Researcher: The target is the transcriptional regulatory protein MucR from Alphaproteobacteria.

Target sequence: MTTEKEAMHRLLSEKTADIVCAFTSNNTIEYEELPNFVRAVYQALSVVGNTHVTQENRPAPAVNPKRSVFPDYIICLEDGKKYKSLKRHLAAKYHMTPDEYREKWGLGAHYPMIAPNYAKKRAELAKIIGFTPRAEREKQTKTAKK

Starting minibinder sequence: DLFNLSADERYEIMERAVRKIKSGKRPPLRPFAEHFRKFSEEEGDKILVYIYFLIFMKIYRRLN

Modelled complex:
């Protein structure tokens, strides 16, 4: 029942909460940003708190990175599945930022997080929708920078 | 024992804690509790959900 893995997770969880709580005593964090901050702290402690193995932590990619970007989707190198937006997938399932993903797999900073045709479609929809682009539009216009 | 609570049980604890806060100018713990509810339903990582709850409880204790 109780495993070494479970005990480690409980310890890391408590330490992460302590660090985040101490940080918020001197700094303000938006509630929307808090989960990402928590993930970053937990990940950092996981790397340090493991008795660390000096061996490389680079599993083979699920597909060839040079053949992972297609017009209508991007194949995630972590699981080999097709996604229109990697950013949300990586954050939700792997707790990973786009920069961490690119660094992990040795990708250039230009490697897209959104399939090219999907980004194009979102930009076109933003033009068609009769809304005023305000504070909430950041998520819609992010790929419409062109 | 907090580790083994369900998300609903944790939310109930958070709601009770929010009600006990005397000052209306306290950090917005009620929006935190409401965000937790939505977050716990969408988030499949039980450890992350647990940490989020722990942070709430630590902030709450600090305010009291």
């Amino acid at each position: 029942m109780t495993t070494e893995k479970e005990a480690m997770h409980r310890l890391l969880s408590e330490k992460t909460a302590d660090i985040v709580c101490a940080f918020t005593s001197n700094n303000t964090i938006e509630y929307e940003e808090l989960p990402n901050f928590v993930r970053a702290v937990y990940q950092a402690l996981s790397v340090v708190g493991n008795t660390h193995v000096t061996q490389e932590n680079r599993p083979a990619p699920a597909v060839n990175p040079k053949r992972s970007v297609f017009p209508d989707y991007i194949i995630c190198l972590e699981d080999g599945k097709k996604y229109k937006s990697l950013k949300r997938h990586l954050a939700a399932k792997y707790h990973m930022t786009p920069d961490e993903y690119r660094e992990k797999w040795g990708l250039g900073a230009h490697y897209p997080m959104i399939a090219p045709n999907y980004a194009k479609k979102r930009a076109e929809l933003a033009k068609i929708i009769g809304f005023t682009p305000r504070a909430e539009r950041e998520k819609q216009t992010k790929t419409a920078k062109k | 024992d907090l580790f083994n609570l369900s998300a609903d049980e944790r939310y109930e604890i958070m709601e009770r804690a929010v009600r006990k806060i005397k000052s209306g100018k306290r950090p917005p713990l009620r929006p935190f509790a409401e965000h937790f509810r939505k977050f716990s339903e969408e988030e499949g990582d039980k450890i992350l959900v647990y940490i989020y709850f722990l942070i709430f409880m630590k902030i709450y204790r600090r305010l009291n």

All the structures and binding effects we discuss are computed predictions, and none is a measurement.

What happens with Lys58 to Arg, in the binder's third helix?

Modeller: Predicted binding is about the same, so the starting design remains the parent. Both side chains lie against the target's Ala17, Asp18 and Cys21 and form a salt bridge with Asp18. Either long, positive residue seems to suit this spot.

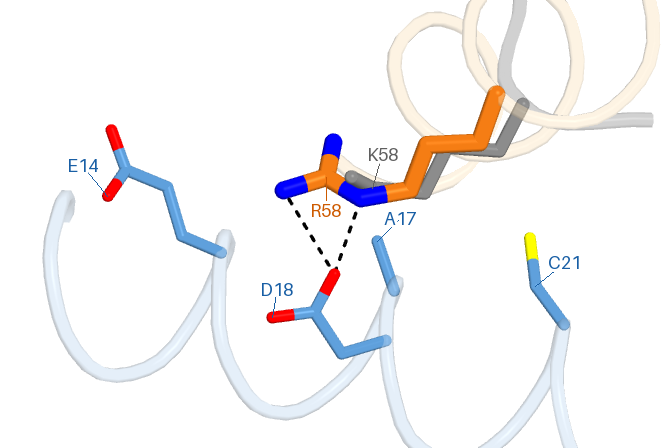
Binder Lys58 to Arg, with the old side chain gray, the new one orange and target residues Glu14, Ala17, Asp18 and Cys21 blue. Only one of the repeated predictions is pictured each time, with dashes for its possible hydrogen bonds; the text counts only contacts that most of the models share.

Researcher: And Lys58 to Arg together with Ile59 to Met?

Modeller: This variant also comes out level with the parent. The arginine keeps the salt bridge to target Asp18, while the methionine, like the isoleucine, only grazes target Cys21. Neither substitution is kept.

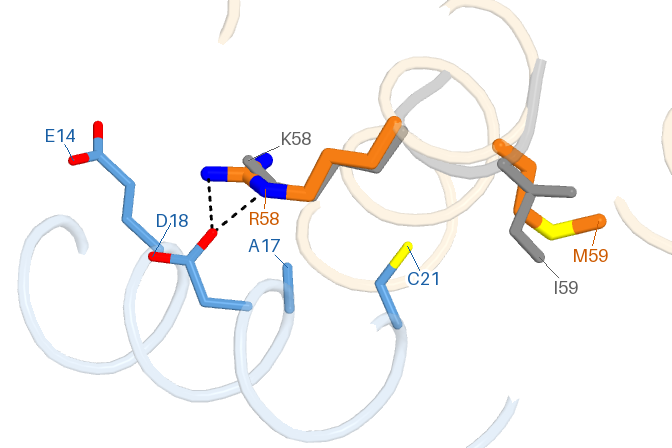
Binder Lys58 to Arg and Ile59 to Met, with target Glu14, Ala17, Asp18 and Cys21.

Researcher: What about His35 to Phe and Phe39 to Trp, in the binder's second helix?

Modeller: The pair is predicted to bind worse and is dropped. In the parent, His35 rests on target Tyr31 and Phe39 on target Pro35. The larger rings may crowd that patch, but the variant's placement is too uncertain to tell.

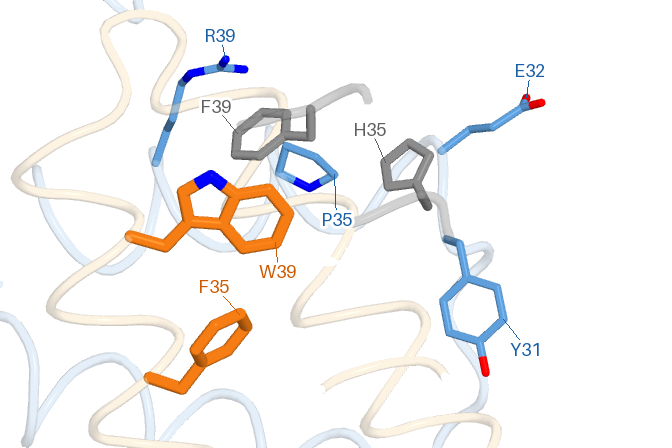
Binder His35 to Phe and Phe39 to Trp, laid onto the parent's pose, with target Tyr31, Glu32, Pro35 and Arg39.

Researcher: Suppose the binder takes Glu43 to Gln and Asp45 to Lys in the loop before the third helix, plus Ile51 to Val within that helix.

Modeller: It comes out behind in the prediction, so the parent stays. Binder Glu43 forms a salt bridge with target Arg39, and binder Ile51 nestles among the target's Ser13, Thr16, Ala17, Val38 and Tyr42. The new contacts cannot be assigned reliably. A more positive loop may suit Arg39 poorly, though this variant cannot separate the substitutions.

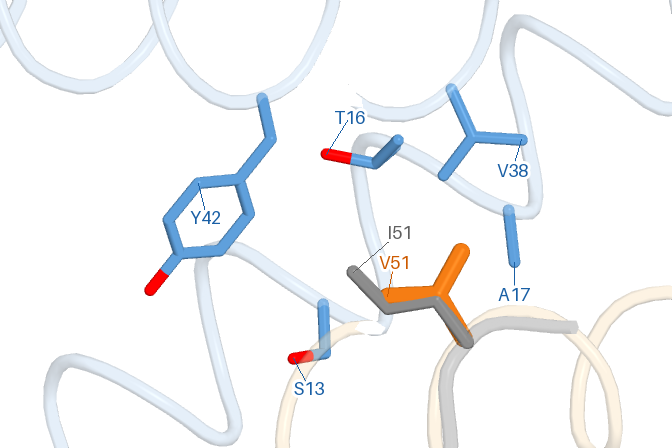
Binder Ile51 to Val, with target Ser13, Thr16, Ala17, Val38 and Tyr42.

Researcher: How about Pro28 to Arg in the binder's second helix, with Asp45 to Glu in the loop?

Modeller: The prediction is essentially unchanged, and the parent stands. Position 28 only brushes target Tyr31 either way. Binder Asp45 has no lasting contact, and the longer glutamate just reaches target Arg39.

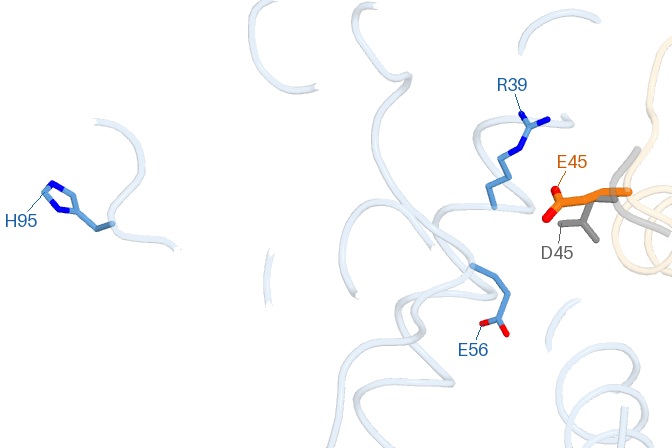
Binder Asp45 to Glu, with target Arg39, Glu56 and His95.

Researcher: What if the binder combines Phe32 to Ile and Phe39 to Val, both in the second helix, with Lys58 to Trp?

Modeller: That is predicted to bind worse and is set aside. The parent's Phe32 covers target Tyr31 and Leu34, its Phe39 meets target Pro35, and its Lys58 pairs with target Asp18. The variant has no dependable pose, but tryptophan cannot form that salt bridge, and the smaller side chains may leave gaps. Either could contribute.

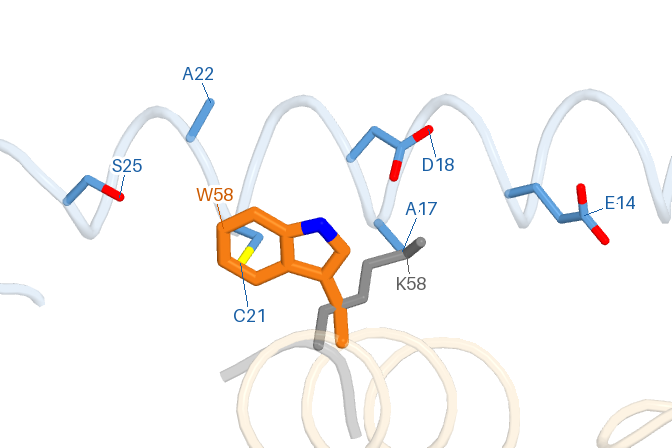
Binder Lys58 to Trp, laid onto the parent's pose, with target Glu14, Ala17, Asp18, Cys21, Ala22 and Ser25.

Researcher: What does binder Ile51 to Val do alone?

Modeller: It ties with the parent in the prediction and is not kept. The shorter valine loses target Tyr42 but holds its other neighbours, while binder Lys58 gains a salt bridge to target Glu14. The earlier setback involving this valine therefore probably comes from the loop substitutions or the combination.

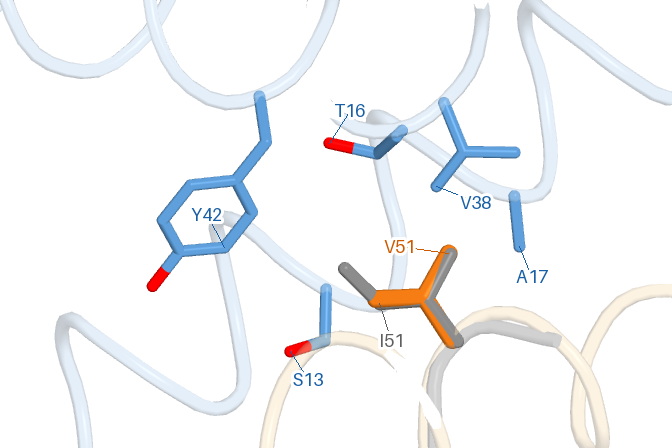
Binder Ile51 to Val, with target Ser13, Thr16, Ala17, Val38 and Tyr42.

Researcher: And Pro28 to Arg and Glu34 to Asp in the binder's second helix, with Leu48 to Met in the third?

Modeller: This variant is predicted to bind better and becomes the parent. Position 28 still only skims target Tyr31, and position 34 makes no steady contact. Binder Met48 keeps leucine's contacts with target Val38 and Arg39 and also reaches Pro35. Its longer, flexible side chain plausibly covers more nonpolar surface, although its contribution is not isolated.

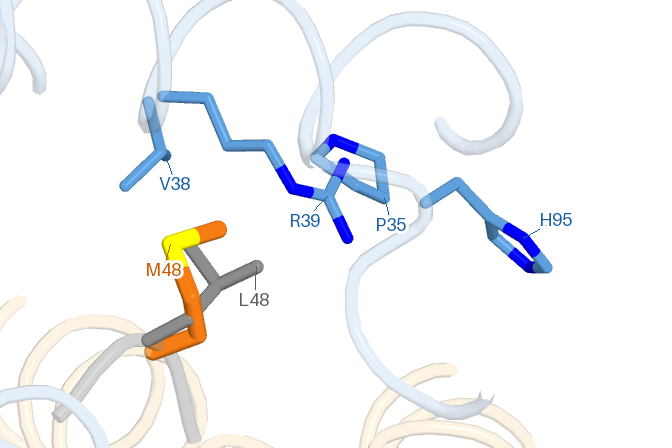
Binder Leu48 to Met, with target Pro35, Val38, Arg39 and His95.

Researcher: How does Lys58 to Arg fare on this parent?

Modeller: There is no real change in predicted binding, so lysine stays. The salt bridge to target Asp18 persists. Binder Phe3 gains contact with target Glu6 and binder Ile55 with target Cys21, while binder Ile51 loses target Ala17.

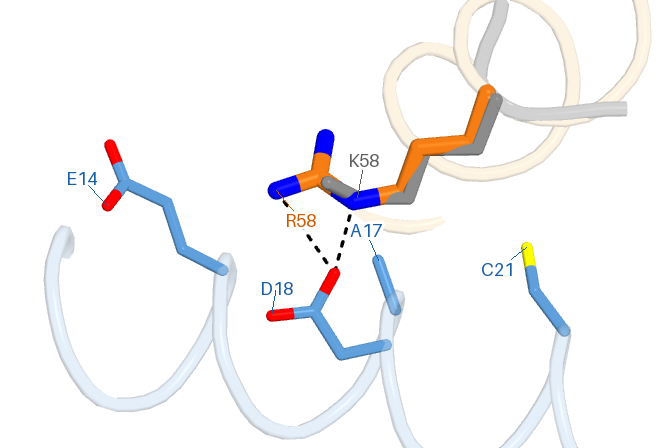
Binder Lys58 to Arg, with target Glu14, Ala17, Asp18 and Cys21.

Researcher: What about binder Phe32 to Leu with Ile59 to His?

Modeller: They come out even with the parent, which stays. Where isoleucine only grazes target Cys21 and Thr24, histidine settles against both and hydrogen bonds to Thr24. However, the leucine loses target Tyr31, binder Met48 loses target Pro35, and binder Arg62 loses a hydrogen bond to the backbone of target Cys21. The gains and losses may cancel.

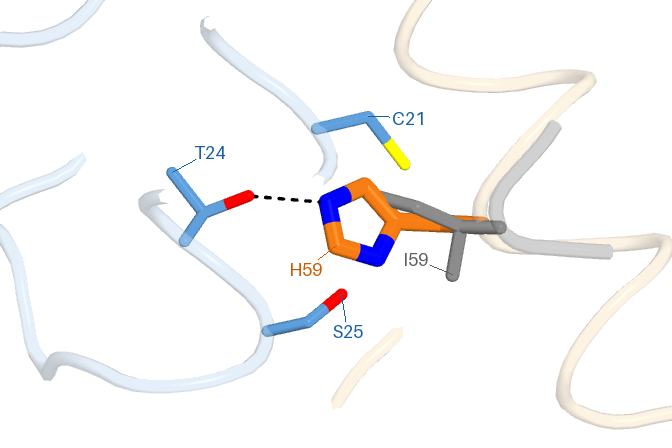
Binder Ile59 to His, with target Cys21, Thr24 and Ser25.

Researcher: And Leu54 to Arg, in the binder's third helix?

Modeller: The prediction puts it behind, so leucine stays. Leucine lies across the target's Ser13, Glu14 and Ala17, whereas arginine forms a salt bridge with Glu14 and gives up Ser13 and Ala17. A snug nonpolar fit seems to be worth more here than a charge pair.

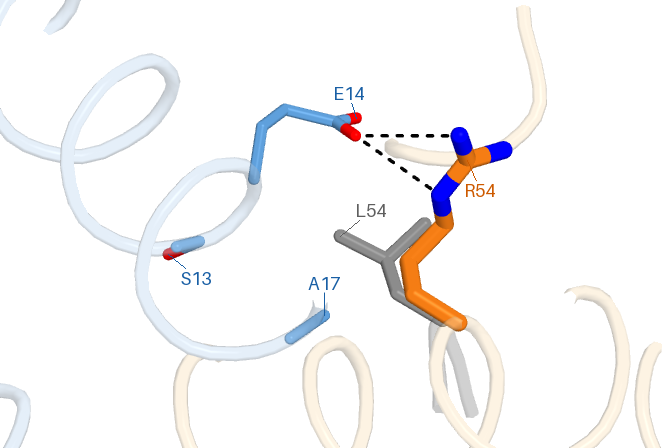
Binder Leu54 to Arg, with target Ser13, Glu14 and Ala17.

Researcher: What follows from binder His35 to Leu with Phe39 to His?

Modeller: The variant comes out ahead in the prediction, and both substitutions carry forward. Binder His35 touches target Tyr31 and hydrogen bonds to its backbone, while leucine spreads over the target's Tyr31, Leu34 and Pro35. Binder His39 loses the phenylalanine's contact with Pro35.

Elsewhere, binder Phe32 trades target Tyr31 for Val20, and binder Asp34 picks up Tyr31. Binder Glu43 loses its salt bridge to target Arg39, and binder Tyr52 leaves target Leu34. Leucine's fit to this hydrophobic patch may outweigh the losses, but neither substitution is seen alone.

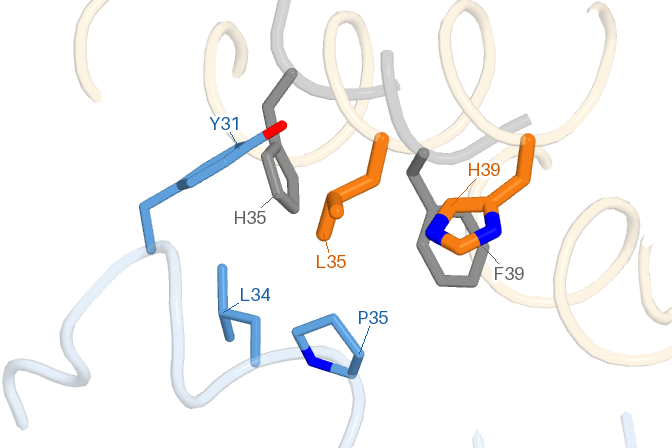
Binder His35 to Leu and Phe39 to His, with target Tyr31, Leu34 and Pro35.

Researcher: How about Asp45 to Glu in the binder's loop, with Ile55 to Thr in its third helix?

Modeller: Predicted binding is better, making this the parent. Glutamate forms a salt bridge with target Arg39 that the shorter aspartate does not, perhaps filling the role binder Glu43 has vacated. Threonine keeps isoleucine's contact with target Val20 and exchanges Ala17 for Cys21. The gain could come from either or both.

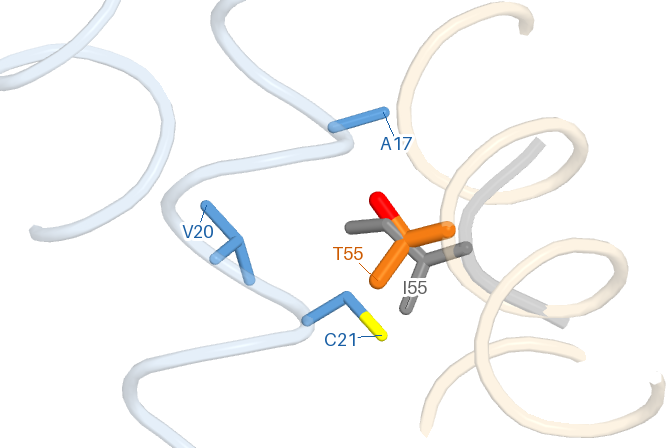
Binder Ile55 to Thr, with target Ala17, Val20 and Cys21.

Researcher: What do Gly24 to Glu and Leu35 to His do, in the binder's second helix?

Modeller: They are predicted to bind far worse and are discarded. Binder Gly24 has no steady target contact, while binder Leu35 covers target Tyr31, Leu34 and Pro35. The variant cannot be placed with confidence. Losing that nonpolar cover is a possible cause, though replacing glycine could also disturb the binder's fold.

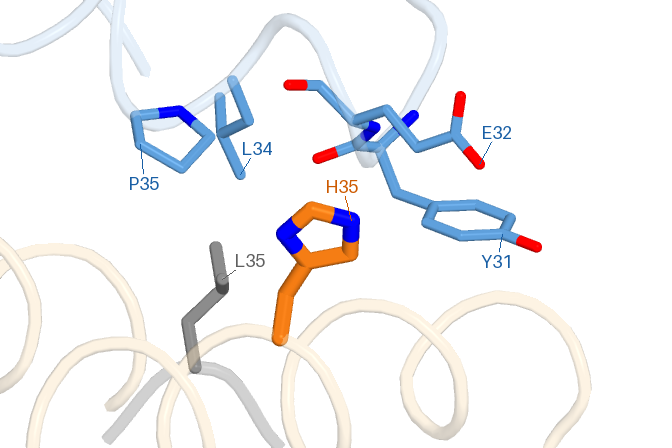
Binder Leu35 to His, with target Tyr31, Glu32, Leu34 and Pro35.

Researcher: And binder Arg28 to Glu with Thr55 to Ser?

Modeller: This falls far behind in the prediction, so the parent stays. The parent's Arg28 now hydrogen bonds to target Ser25, and its Thr55 sits against target Val20 and Cys21. The new contacts are uncertain. Glutamate may lose the hydrogen bond and serine lacks threonine's methyl group, so either could be responsible.

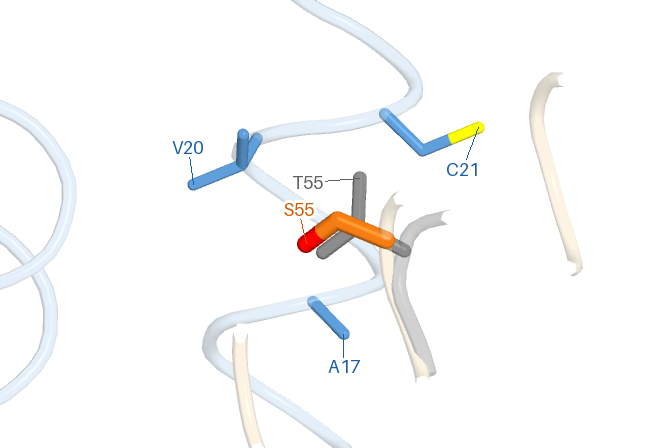
Binder Thr55 to Ser, with target Ala17, Val20 and Cys21.

Researcher: What about Asp1 to Ser, at the binder's amino terminus?

Modeller: It is predicted to bind better and becomes the parent. Aspartate forms a salt bridge with target Arg10, whereas serine makes no lasting contact. The contacts do not explain the gain.

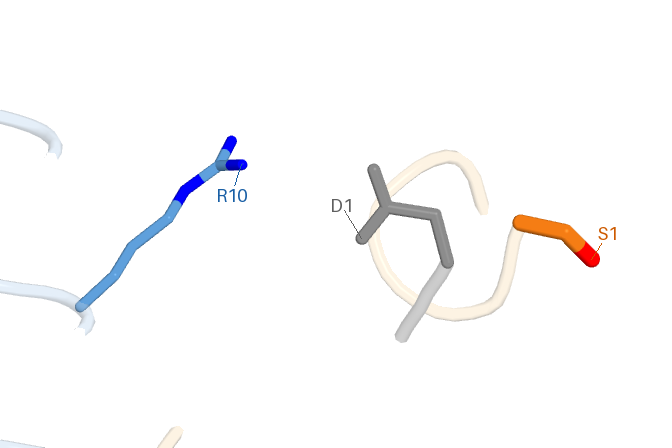
Binder Asp1 to Ser, with target Arg10.

Researcher: How does Ile59 to Met fare on this parent?

Modeller: It comes out far behind in the prediction and is not kept. Binder Ile59 now rests against target Cys21, and the methionine variant has no reliable placement. The same substitution is tolerated alongside Lys58 to Arg in the starting design, where this position hardly meets the target. Isoleucine's branched shape may matter more once the contact is closer.

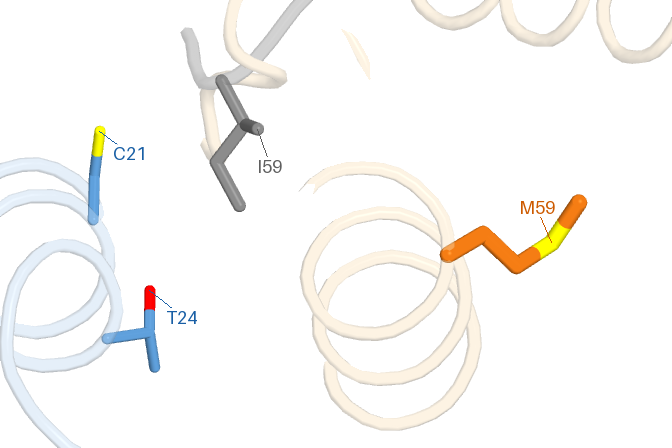
Binder Ile59 to Met, laid onto the parent's pose, with target Cys21 and Thr24.

Researcher: Which design is best overall?

Modeller: The parent that gains Asp1 to Ser, with this sequence: SLFNLSADERYEIMERAVRKIKSGKRPRLRPFADLFRKHSEEEGEKIMVYIYFLTFMKIYRRLN

It also carries Pro28 to Arg, Glu34 to Asp, His35 to Leu, Phe39 to His, Asp45 to Glu, Leu48 to Met and Ile55 to Thr. It is predicted to bind far better than the start, and its interface is modelled with confidence.

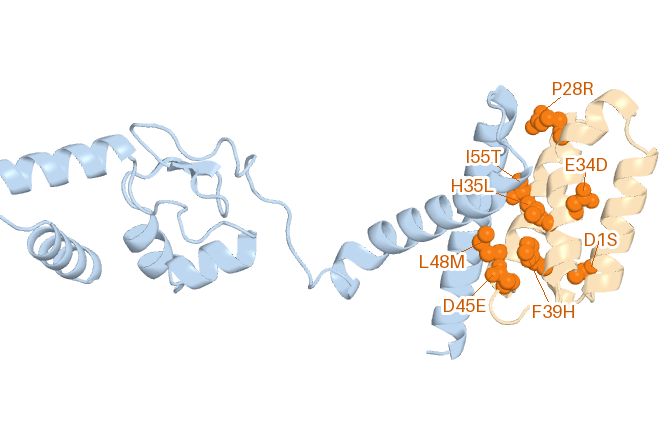
The final complex, with the target pale blue, the binder pale orange and side chains that differ from the start as orange spheres.

Researcher: So what does MucR want from a binder?

Modeller: The predictions favor a largely nonpolar core on the binder's third helix. Ile47, Met48 and Ile51 cover the target around Val38 and Tyr42, supported by binder Tyr50 and Tyr52. Binder Leu54 lies over target Ser13, Glu14 and Ala17, and the binder's branched Thr55 and Ile59 meet target Cys21. From the second helix, Phe32 and Leu35 cover the target's hydrophobic Val20, Tyr31, Leu34 and Pro35.

Around that core, they favor a long acidic residue at binder position 45 for target Arg39, and lysine or arginine at 58 for target Asp18. Binder Arg28 and Arg62 supply hydrogen bonds to target Ser25.

They disfavor arginine at binder position 54 and, in the best design, methionine at 59, and they prefer serine to aspartate at 1. Less certainly, because these substitutions come in groups, they disfavor larger rings at 35 and 39, a return to histidine at 35, a more positive loop, tryptophan at 58, glutamate at 24 or 28 and serine at 55. An extra salt bridge does not guarantee better predicted binding, especially when it costs nonpolar contact.